A phenylalanine on a helix of the target, flanked by leucine and methionine side chains, marks the hydrophobic centre of this site. Just before that helix runs a short loop containing proline and glycine, and a strand lies nearby. The target is an antibiotic biosynthesis monooxygenase from Eubacteriales, possibly one domain of it, and the binder is a nanobody. Every structure and every effect on binding described here is computed, not measured.

Target: MKAITFGILESKDGSEEALIKLIHEHMDAVKQQPGLKEGYVARAKGSPNKFLVASVWENEEAQQAAMVKLSGEPGAARNFLEMMQVLKGQPDFGNYLVESISKTPSE

Starting nanobody: EVQLVESGGGLVQPGGSLRLSCAASGFTISYSLLAWFRQAPGKEREFVAESNIKNRTDYGASVVGRFTMSRDDSKNTVYLQMNSLRAEDTAVYYCAAVTINPNGGFTAYWGQGTLVTVSS

Predicted complex (target, then binder):
Amino acid sequence: MKAITFGILESKDGSEEALIKLIHEHMDAVKQQPGLKEGYVARAKGSPNKFLVASVWENEEAQQAAMVKLSGEPGAARNFLEMMQVLKGQPDFGNYLVESISKTPSE
Amino acid sequence: EVQLVESGGGLVQPGGSLRLSCAASGFTISYSLLAWFRQAPGKEREFVAESNIKNRTDYGASVVGRFTMSRDDSKNTVYLQMNSLRAEDTAVYYCAAVTINPNGGFTAYWGQGTLVTVSS
Repeated sequence: MKAITFGILESKDGSEEALIKLIHEHMDAVKQQPGLKEGYVARAKGSPNKFLVASVWENEEAQQAAMVKLSGEPGAARNFLEMMQVLKGQPDFGNYLVESISKTPSE
Repeated sequence: EVQLVESGGGLVQPGGSLRLSCAASGFTISYSLLAWFRQAPGKEREFVAESNIKNRTDYGASVVGRFTMSRDDSKNTVYLQMNSLRAEDTAVYYCAAVTINPNGGFTAYWGQGTLVTVSS
């Protein structure tokens, strides 16, 4: 069953570029992890400080293994703490188990 | 209640040494990401050292070779040994921890800071 890591990150005023840089650095590490299917980084329409970050994993085991491995990597604590310093507040992040998938019908 | 309390700061001459301690309560440091940061007046908070969940340490370029981070899980305490101190090391030093939940959430905790002044 596929799994999703999803979060909303909002920067302090004037820290938008610092935040997007830190998000991309994090996703560079995430994209190296086994079982990642897709990753998304999107800026909210009408809110230049607000970003959506999502990762789609092959299964929950791959998602959990990636979390453990990344937490053991050099720079893990620094990256999270530097990110927290540019955020307005606590980020809204979570892991989700996919209940269903809807796809466009085949042509 | 989660707390991180730094101690051991003070006034020291250039070339001297200090050892900072950070006592944690309300959580267990064994499975936390741990770090030291510092902030000099008028500057942004700067990374100093980290210790990950596999007990690997890493250091900022300005302190590598002079500072050593360690932890004592049995005392729930983090340490920063600072040797060969220089004037540019003058700052408030902060202990920090990150807990990462299985649900994907994470929480950062910061201590109040301890002042280190390196002066002739």

Numbering is sequential along each chain, rather than by an antibody scheme. Initially, the binder's CDR3 and framework cover target Phe80, Leu81 and Met84, while CDR2 meets the stretch from Ser71 to Arg78. Each variant is built on, and compared with, the best design so far, the incumbent.

## Variant 1: positions 52 and 100

Asn52Lys in CDR2 and Ile100Asn in CDR3 are predicted to diminish binding greatly. In the incumbent, Asn52 hydrogen-bonds to the backbone of target Gly72, and Ile100 lies against target Met67 and Phe80. The variant has no reliable placement. Either lengthening the hydrogen-bond donor or putting an amide on a hydrophobic patch could be responsible.

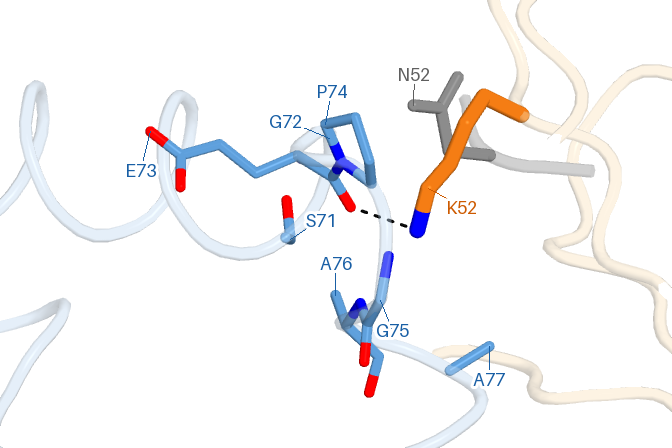
Asn52Lys near target Ser71, Gly72 and Glu73, with the old side chain gray, the new one orange and target residues blue. Only one of the repeated predictions is pictured each time, with dashes for its possible hydrogen bonds; the discussion ignores those that don't recur across predictions.

## Variant 2: positions 50 and 104

With Glu50Arg in CDR2 and Gly104Tyr in CDR3, predicted affinity is much lower. Glu50 hydrogen-bonds to the backbone of target Gly75, Ala77 and Arg78, whereas Gly104 only grazes the strand. No trustworthy complex emerges. A carboxylate suits the backbone NH groups at the start of a helix, and arginine cannot accept their hydrogen bonds, though the bulky tyrosine may also matter.

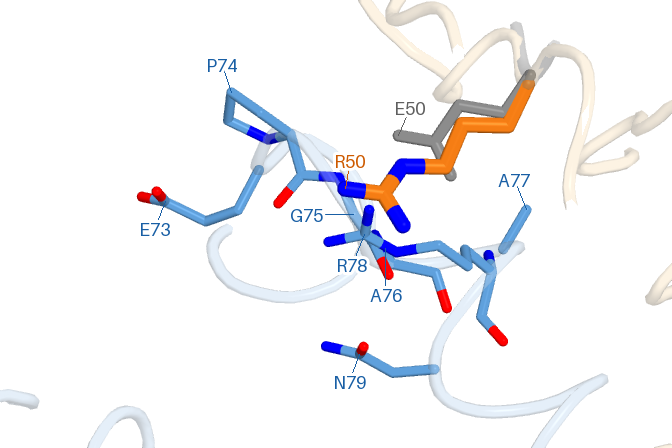
Glu50Arg, laid onto the earlier design's pose, near target Gly75, Ala77 and Arg78.

## Variant 3: positions 34 and 52

Leu34Ile in CDR1 with Asn52Tyr is inferior by the score. Position 34 loses a marginal touch on target Ala77. Tyr52 rests on target Ser71 and Gly72, but its hydrogen bond goes to the backbone of Val68 instead. The nanobody shifts, and its Leu33 leaves target Phe80, suggesting that the ring fits only with some displacement.

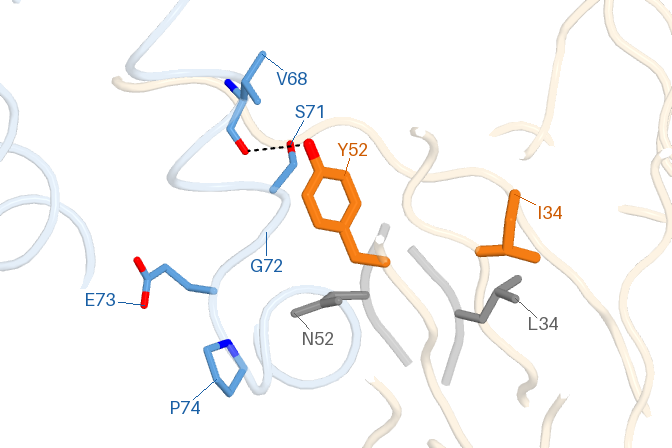
Asn52Tyr and Leu34Ile, with target Val68, Ser71 and Gly72.

## Variant 4: positions 52 and 53

The CDR2 pair Asn52Phe and Ile53Leu is far inferior by the score. Phenylalanine cannot make Asn52's hydrogen bond, and leucine reshapes a side chain that rests on target Ser71. The placement is too uncertain to read. Large residues at 52 may crowd the target loop, although none is tested alone.

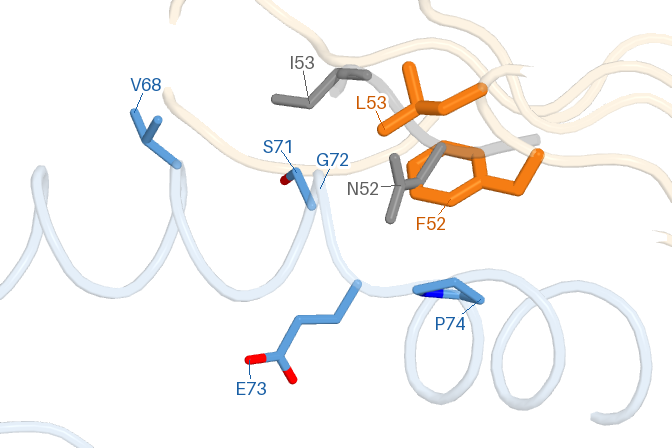
Asn52Phe and Ile53Leu beside target Ser71 and Gly72.

## Variant 5: positions 104 and 106

Gly104Asn and Phe106Trp, both in CDR3, are predicted to boost binding. Phe106 contacts target Phe80, Met84, Pro91 and Phe93. Trp106 keeps Phe80 but otherwise faces Leu70, Ser71 and Ala76, where its broader ring plausibly fills more space. Asn104 only brushes the strand, yet its contribution cannot be separated. This variant becomes the incumbent.

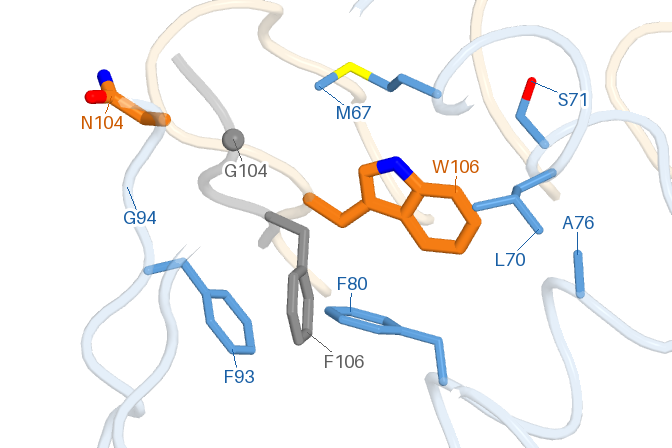
Phe106Trp and Gly104Asn with target Leu70, Ser71, Ala76 and Phe80.

## Variant 6: positions 31 and 105

Predicted affinity is higher with Tyr31Thr in CDR1 and Gly105Leu in CDR3. Neither residue at 31 makes lasting contact. Gly105 hardly reaches target Asn95, whereas leucine settles on Phe93 and Gly94. New nonpolar contact with the strand is the likelier explanation, even as binder Pro102 loses its hydrogen bond to Asn95. Both changes carry forward.

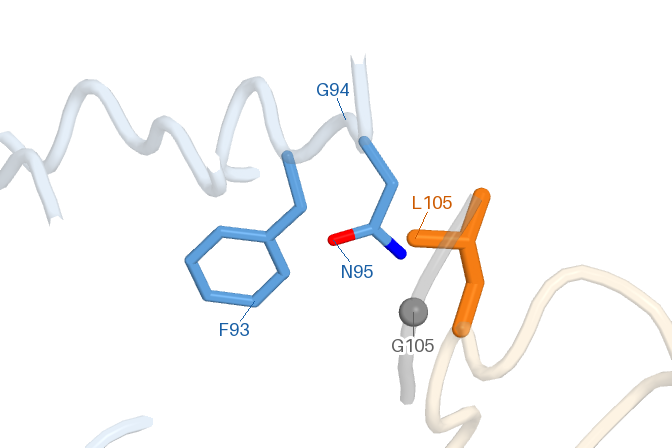
Gly105Leu beside target Phe93, Gly94 and Asn95.

## Variant 7: positions 33 and 98

Leu33His in CDR1 and Val98Ile in CDR3 give lower predicted affinity. Leucine touches target Ser71, Ala76 and Ala77, but histidine keeps only Ala77. Ile98 adds Ala77 to valine's Phe80 and Leu81. Binder Glu50 trades its backbone bonds to Gly75 and Ala77 for a salt bridge with target Arg78, apparently a poor exchange.

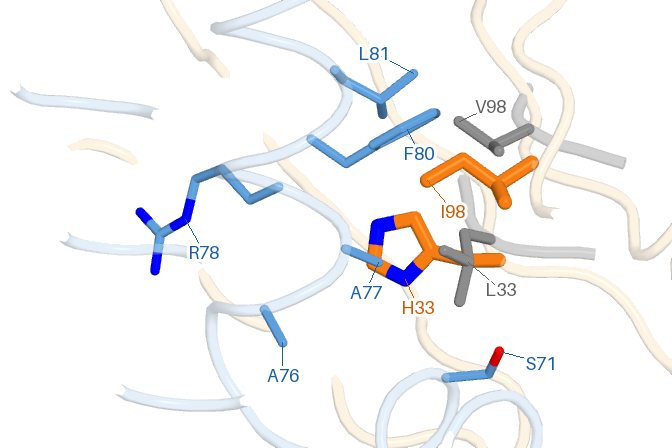
Leu33His and Val98Ile near target Ala77, Phe80 and Leu81.

## Variant 8: positions 34 and 105

Leu34Asp with Leu105Tyr leaves predicted affinity about level. Position 34 still just skims target Ala77. Tyr105 keeps Phe93, gives up Gly94, reaches Thr5 and Met67, and hydrogen-bonds to target His26. These extra contacts bring no net gain, perhaps because the new aspartate offsets them. The incumbent stays.

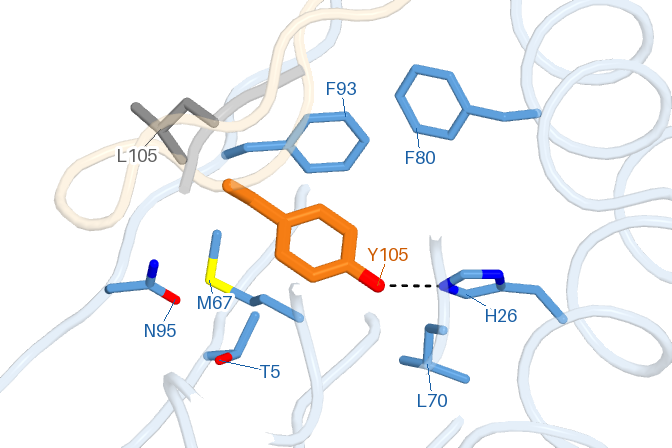
Leu105Tyr among target Thr5, His26, Met67 and Phe93.

## Variant 9: positions 98 and 103

Two CDR3 changes, Val98Gln and Asn103Gln, are predicted to diminish binding sharply. Gln98 retains target Phe80 but loses Leu81, and position 103 loses its backbone hydrogen bond to target Asn95. A polar group on the hydrophobic helix face and a loosened hold on the strand could each contribute.

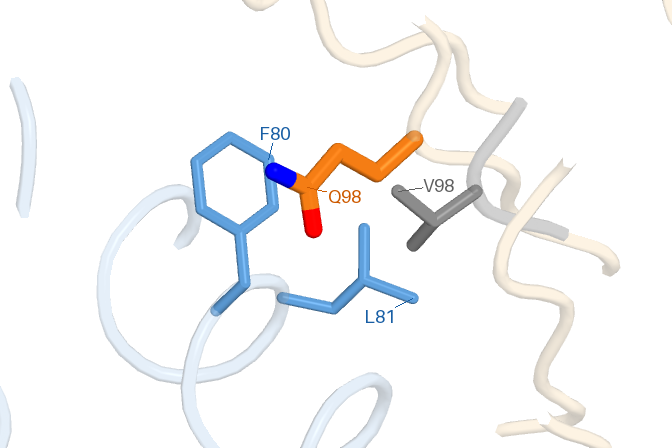
Val98Gln beside target Phe80 and Leu81.

## Variant 10: positions 58 and 105

Asp58Gln in CDR2 with Leu105Tyr is roughly equal by the score. Gln58 rests on target Pro74, which aspartate only grazes, and Tyr105 repeats its contacts, including the bond to target His26. Two ties with different partners suggest that tyrosine is tolerated but offers no advantage. Leucine remains.

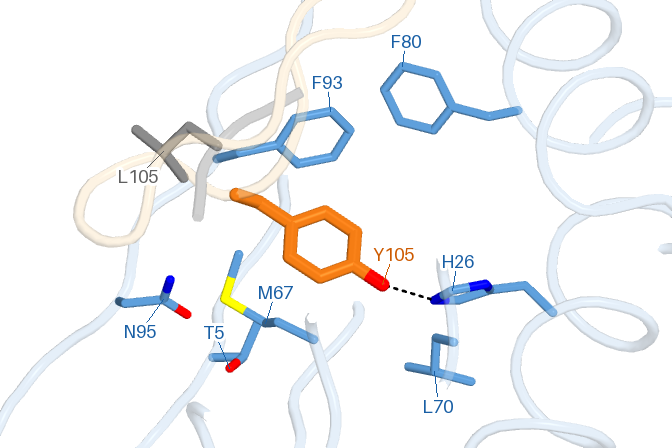
Leu105Tyr with target Thr5, His26, Met67 and Phe93.

## Variant 11: positions 33 and 58

Leu33Pro with Asp58Ile is superior by the score. Pro33 keeps target Ser71 and Ala77 but drops Ala76, while Ile58 lightly touches Pro74, Gly75 and Arg78. Binder Val98 gains target Ala77, and Ile100 gains Met67 and Val68, although Glu50 loses its bond to Ala77. Compact proline may let CDR3 settle closer, but neither change is isolated. This is the new incumbent.

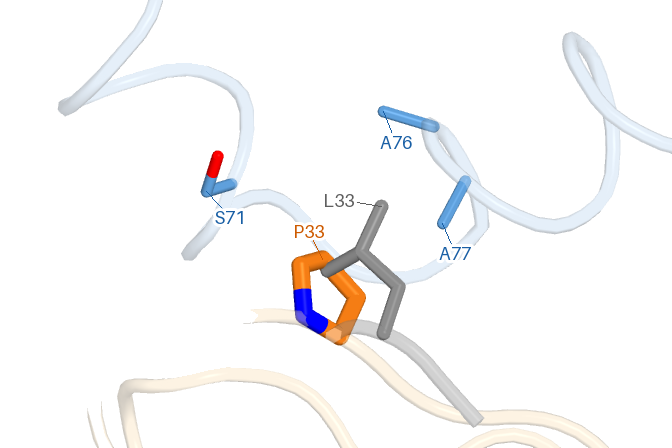
Leu33Pro near target Ser71, Ala76 and Ala77.

## Variant 12: positions 54 and 104

Lys54Ala in CDR2 and Asn104Ser are predicted to leave binding essentially unchanged. Alanine still touches target Gly72. Serine preserves the backbone hydrogen bond that Asn104 now makes to target Gln63, but loses contact with Gln64. Neither longer side chain appears essential, and the incumbent stands.

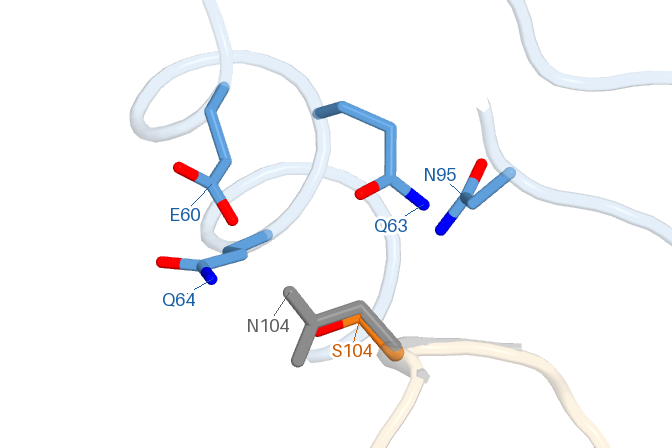
Asn104Ser near target Gln63 and Gln64.

## Variant 13: positions 52 and 107

Predicted affinity hardly moves with Asn52Ser and the CDR3 change Thr107Gln. Serine gives up the hydrogen bond to target Gly72, and position 107 stays at the fringe of Phe80. That bond therefore seems dispensable, making size a better explanation for the earlier results at 52. Neither change is kept.

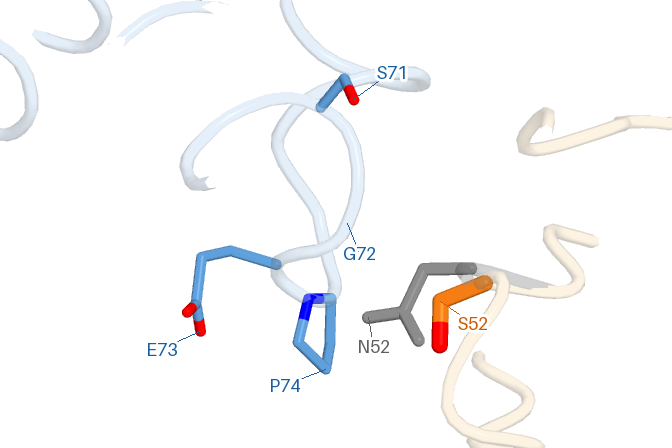
Asn52Ser beside target Gly72 and Pro74.

## Variant 14: positions 50 and 104

Glu50Met with Asn104Gln is far inferior by the score. Methionine lies against target Pro74, Ala77 and Arg78 but cannot replace glutamate's bonds to the Gly75 and Arg78 backbone. Gln104 switches its backbone bond from target Gln63 to Asn95, and binder Ile53 lets go of Ser71. Losing the carboxylate is the probable, though unisolated, cause.

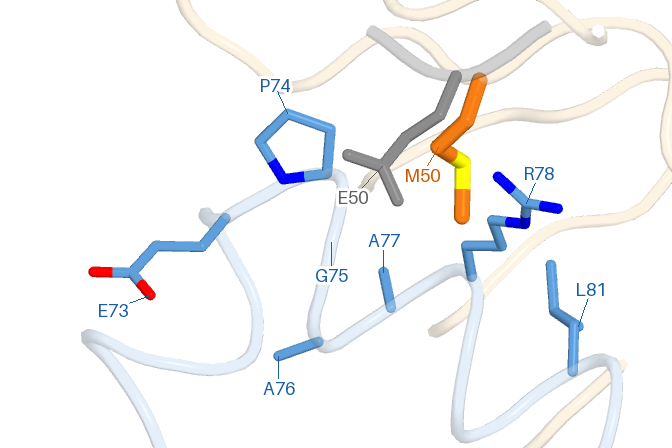
Glu50Met near target Pro74, Gly75, Ala77 and Arg78.

## Variant 15: positions 50 and 105

Glu50Trp and Leu105His make predicted affinity much lower. A bulky ring replaces the carboxylate at the helix start, and a more polar side chain replaces the leucine on target Phe93, Gly94 and Asn95. No dependable arrangement is found. Since position 105 tolerates tyrosine's ring, suspicion falls mainly on position 50.

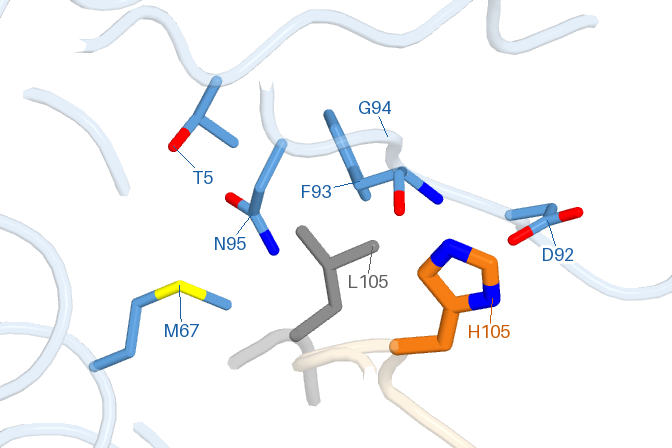
Leu105His near target Phe93, Gly94 and Asn95.

## Variant 16: positions 33 and 103

Pro33Tyr with Asn103Thr is predicted to diminish binding greatly. Thr103 keeps the backbone bond to target Asn95. Tyr33 leaves Ser71 and spreads across Pro74, Ala77, Arg78 and Leu81, while binder Glu50 again swaps backbone bonds for a salt bridge with Arg78. As with histidine, a ring at 33 seems to dislodge the glutamate.

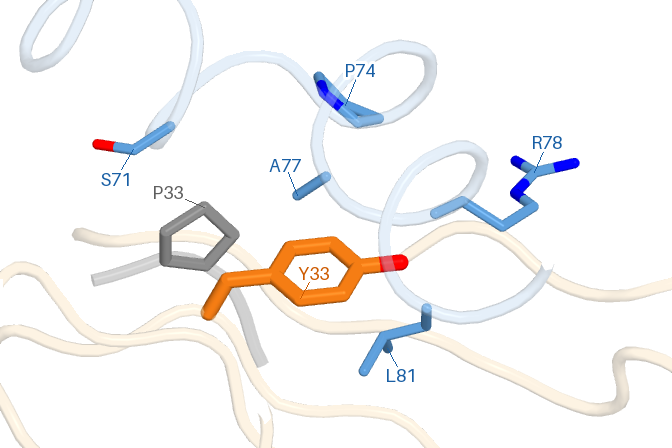
Pro33Tyr among target Pro74, Ala77, Arg78 and Leu81.

## The resulting design

Variant 11 is the best overall, far superior to the start by the score, with a confidently predicted interface. It carries Tyr31Thr, Leu33Pro, Asp58Ile, Gly104Asn, Gly105Leu and Phe106Trp.

Final nanobody: EVQLVESGGGLVQPGGSLRLSCAASGFTISTSPLAWFRQAPGKEREFVAESNIKNRTIYGASVVGRFTMSRDDSKNTVYLQMNSLRAEDTAVYYCAAVTINPNNLWTAYWGQGTLVTVSS

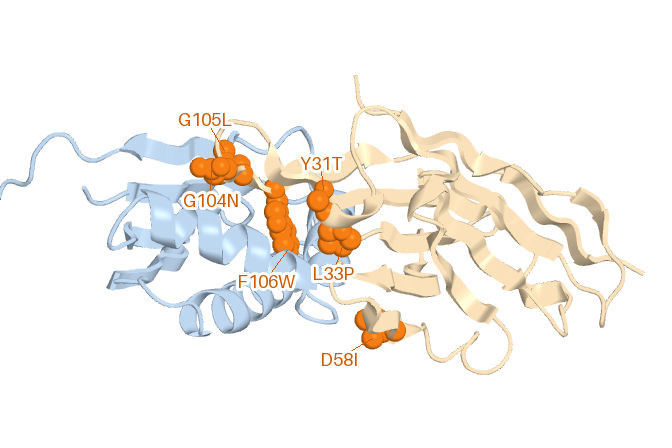
The whole final complex, target pale blue and binder pale orange, with side chains that differ from the start as orange spheres.

## What this target wants

Because the changes come in pairs, these preferences are inferences. The predictions favor glutamate at binder position 50, bonded to the backbone of target Gly75 and Arg78, with a nonaromatic residue such as proline at 33 and a small one, asparagine or serine, at 52.

They also favor hydrophobic cover for the helices: Val98 on target Phe80 and Leu81, Ile100 on Met67 and Val68, and Trp106 among Leu70, Ala76 and Phe80. Binder framework residues Phe37 and Trp110, never varied, complete the cover of Leu81. On the target strand, leucine or tyrosine at binder 105 suits Phe93, while Asn103 bonds to Asn95 through the backbone.

The predictions argue against replacing Glu50, placing rings at 33, enlarging 52, or putting polar side chains at 98 and 100. A salt bridge to target Arg78 appears to be no substitute for the hydrogen bonds to the backbone.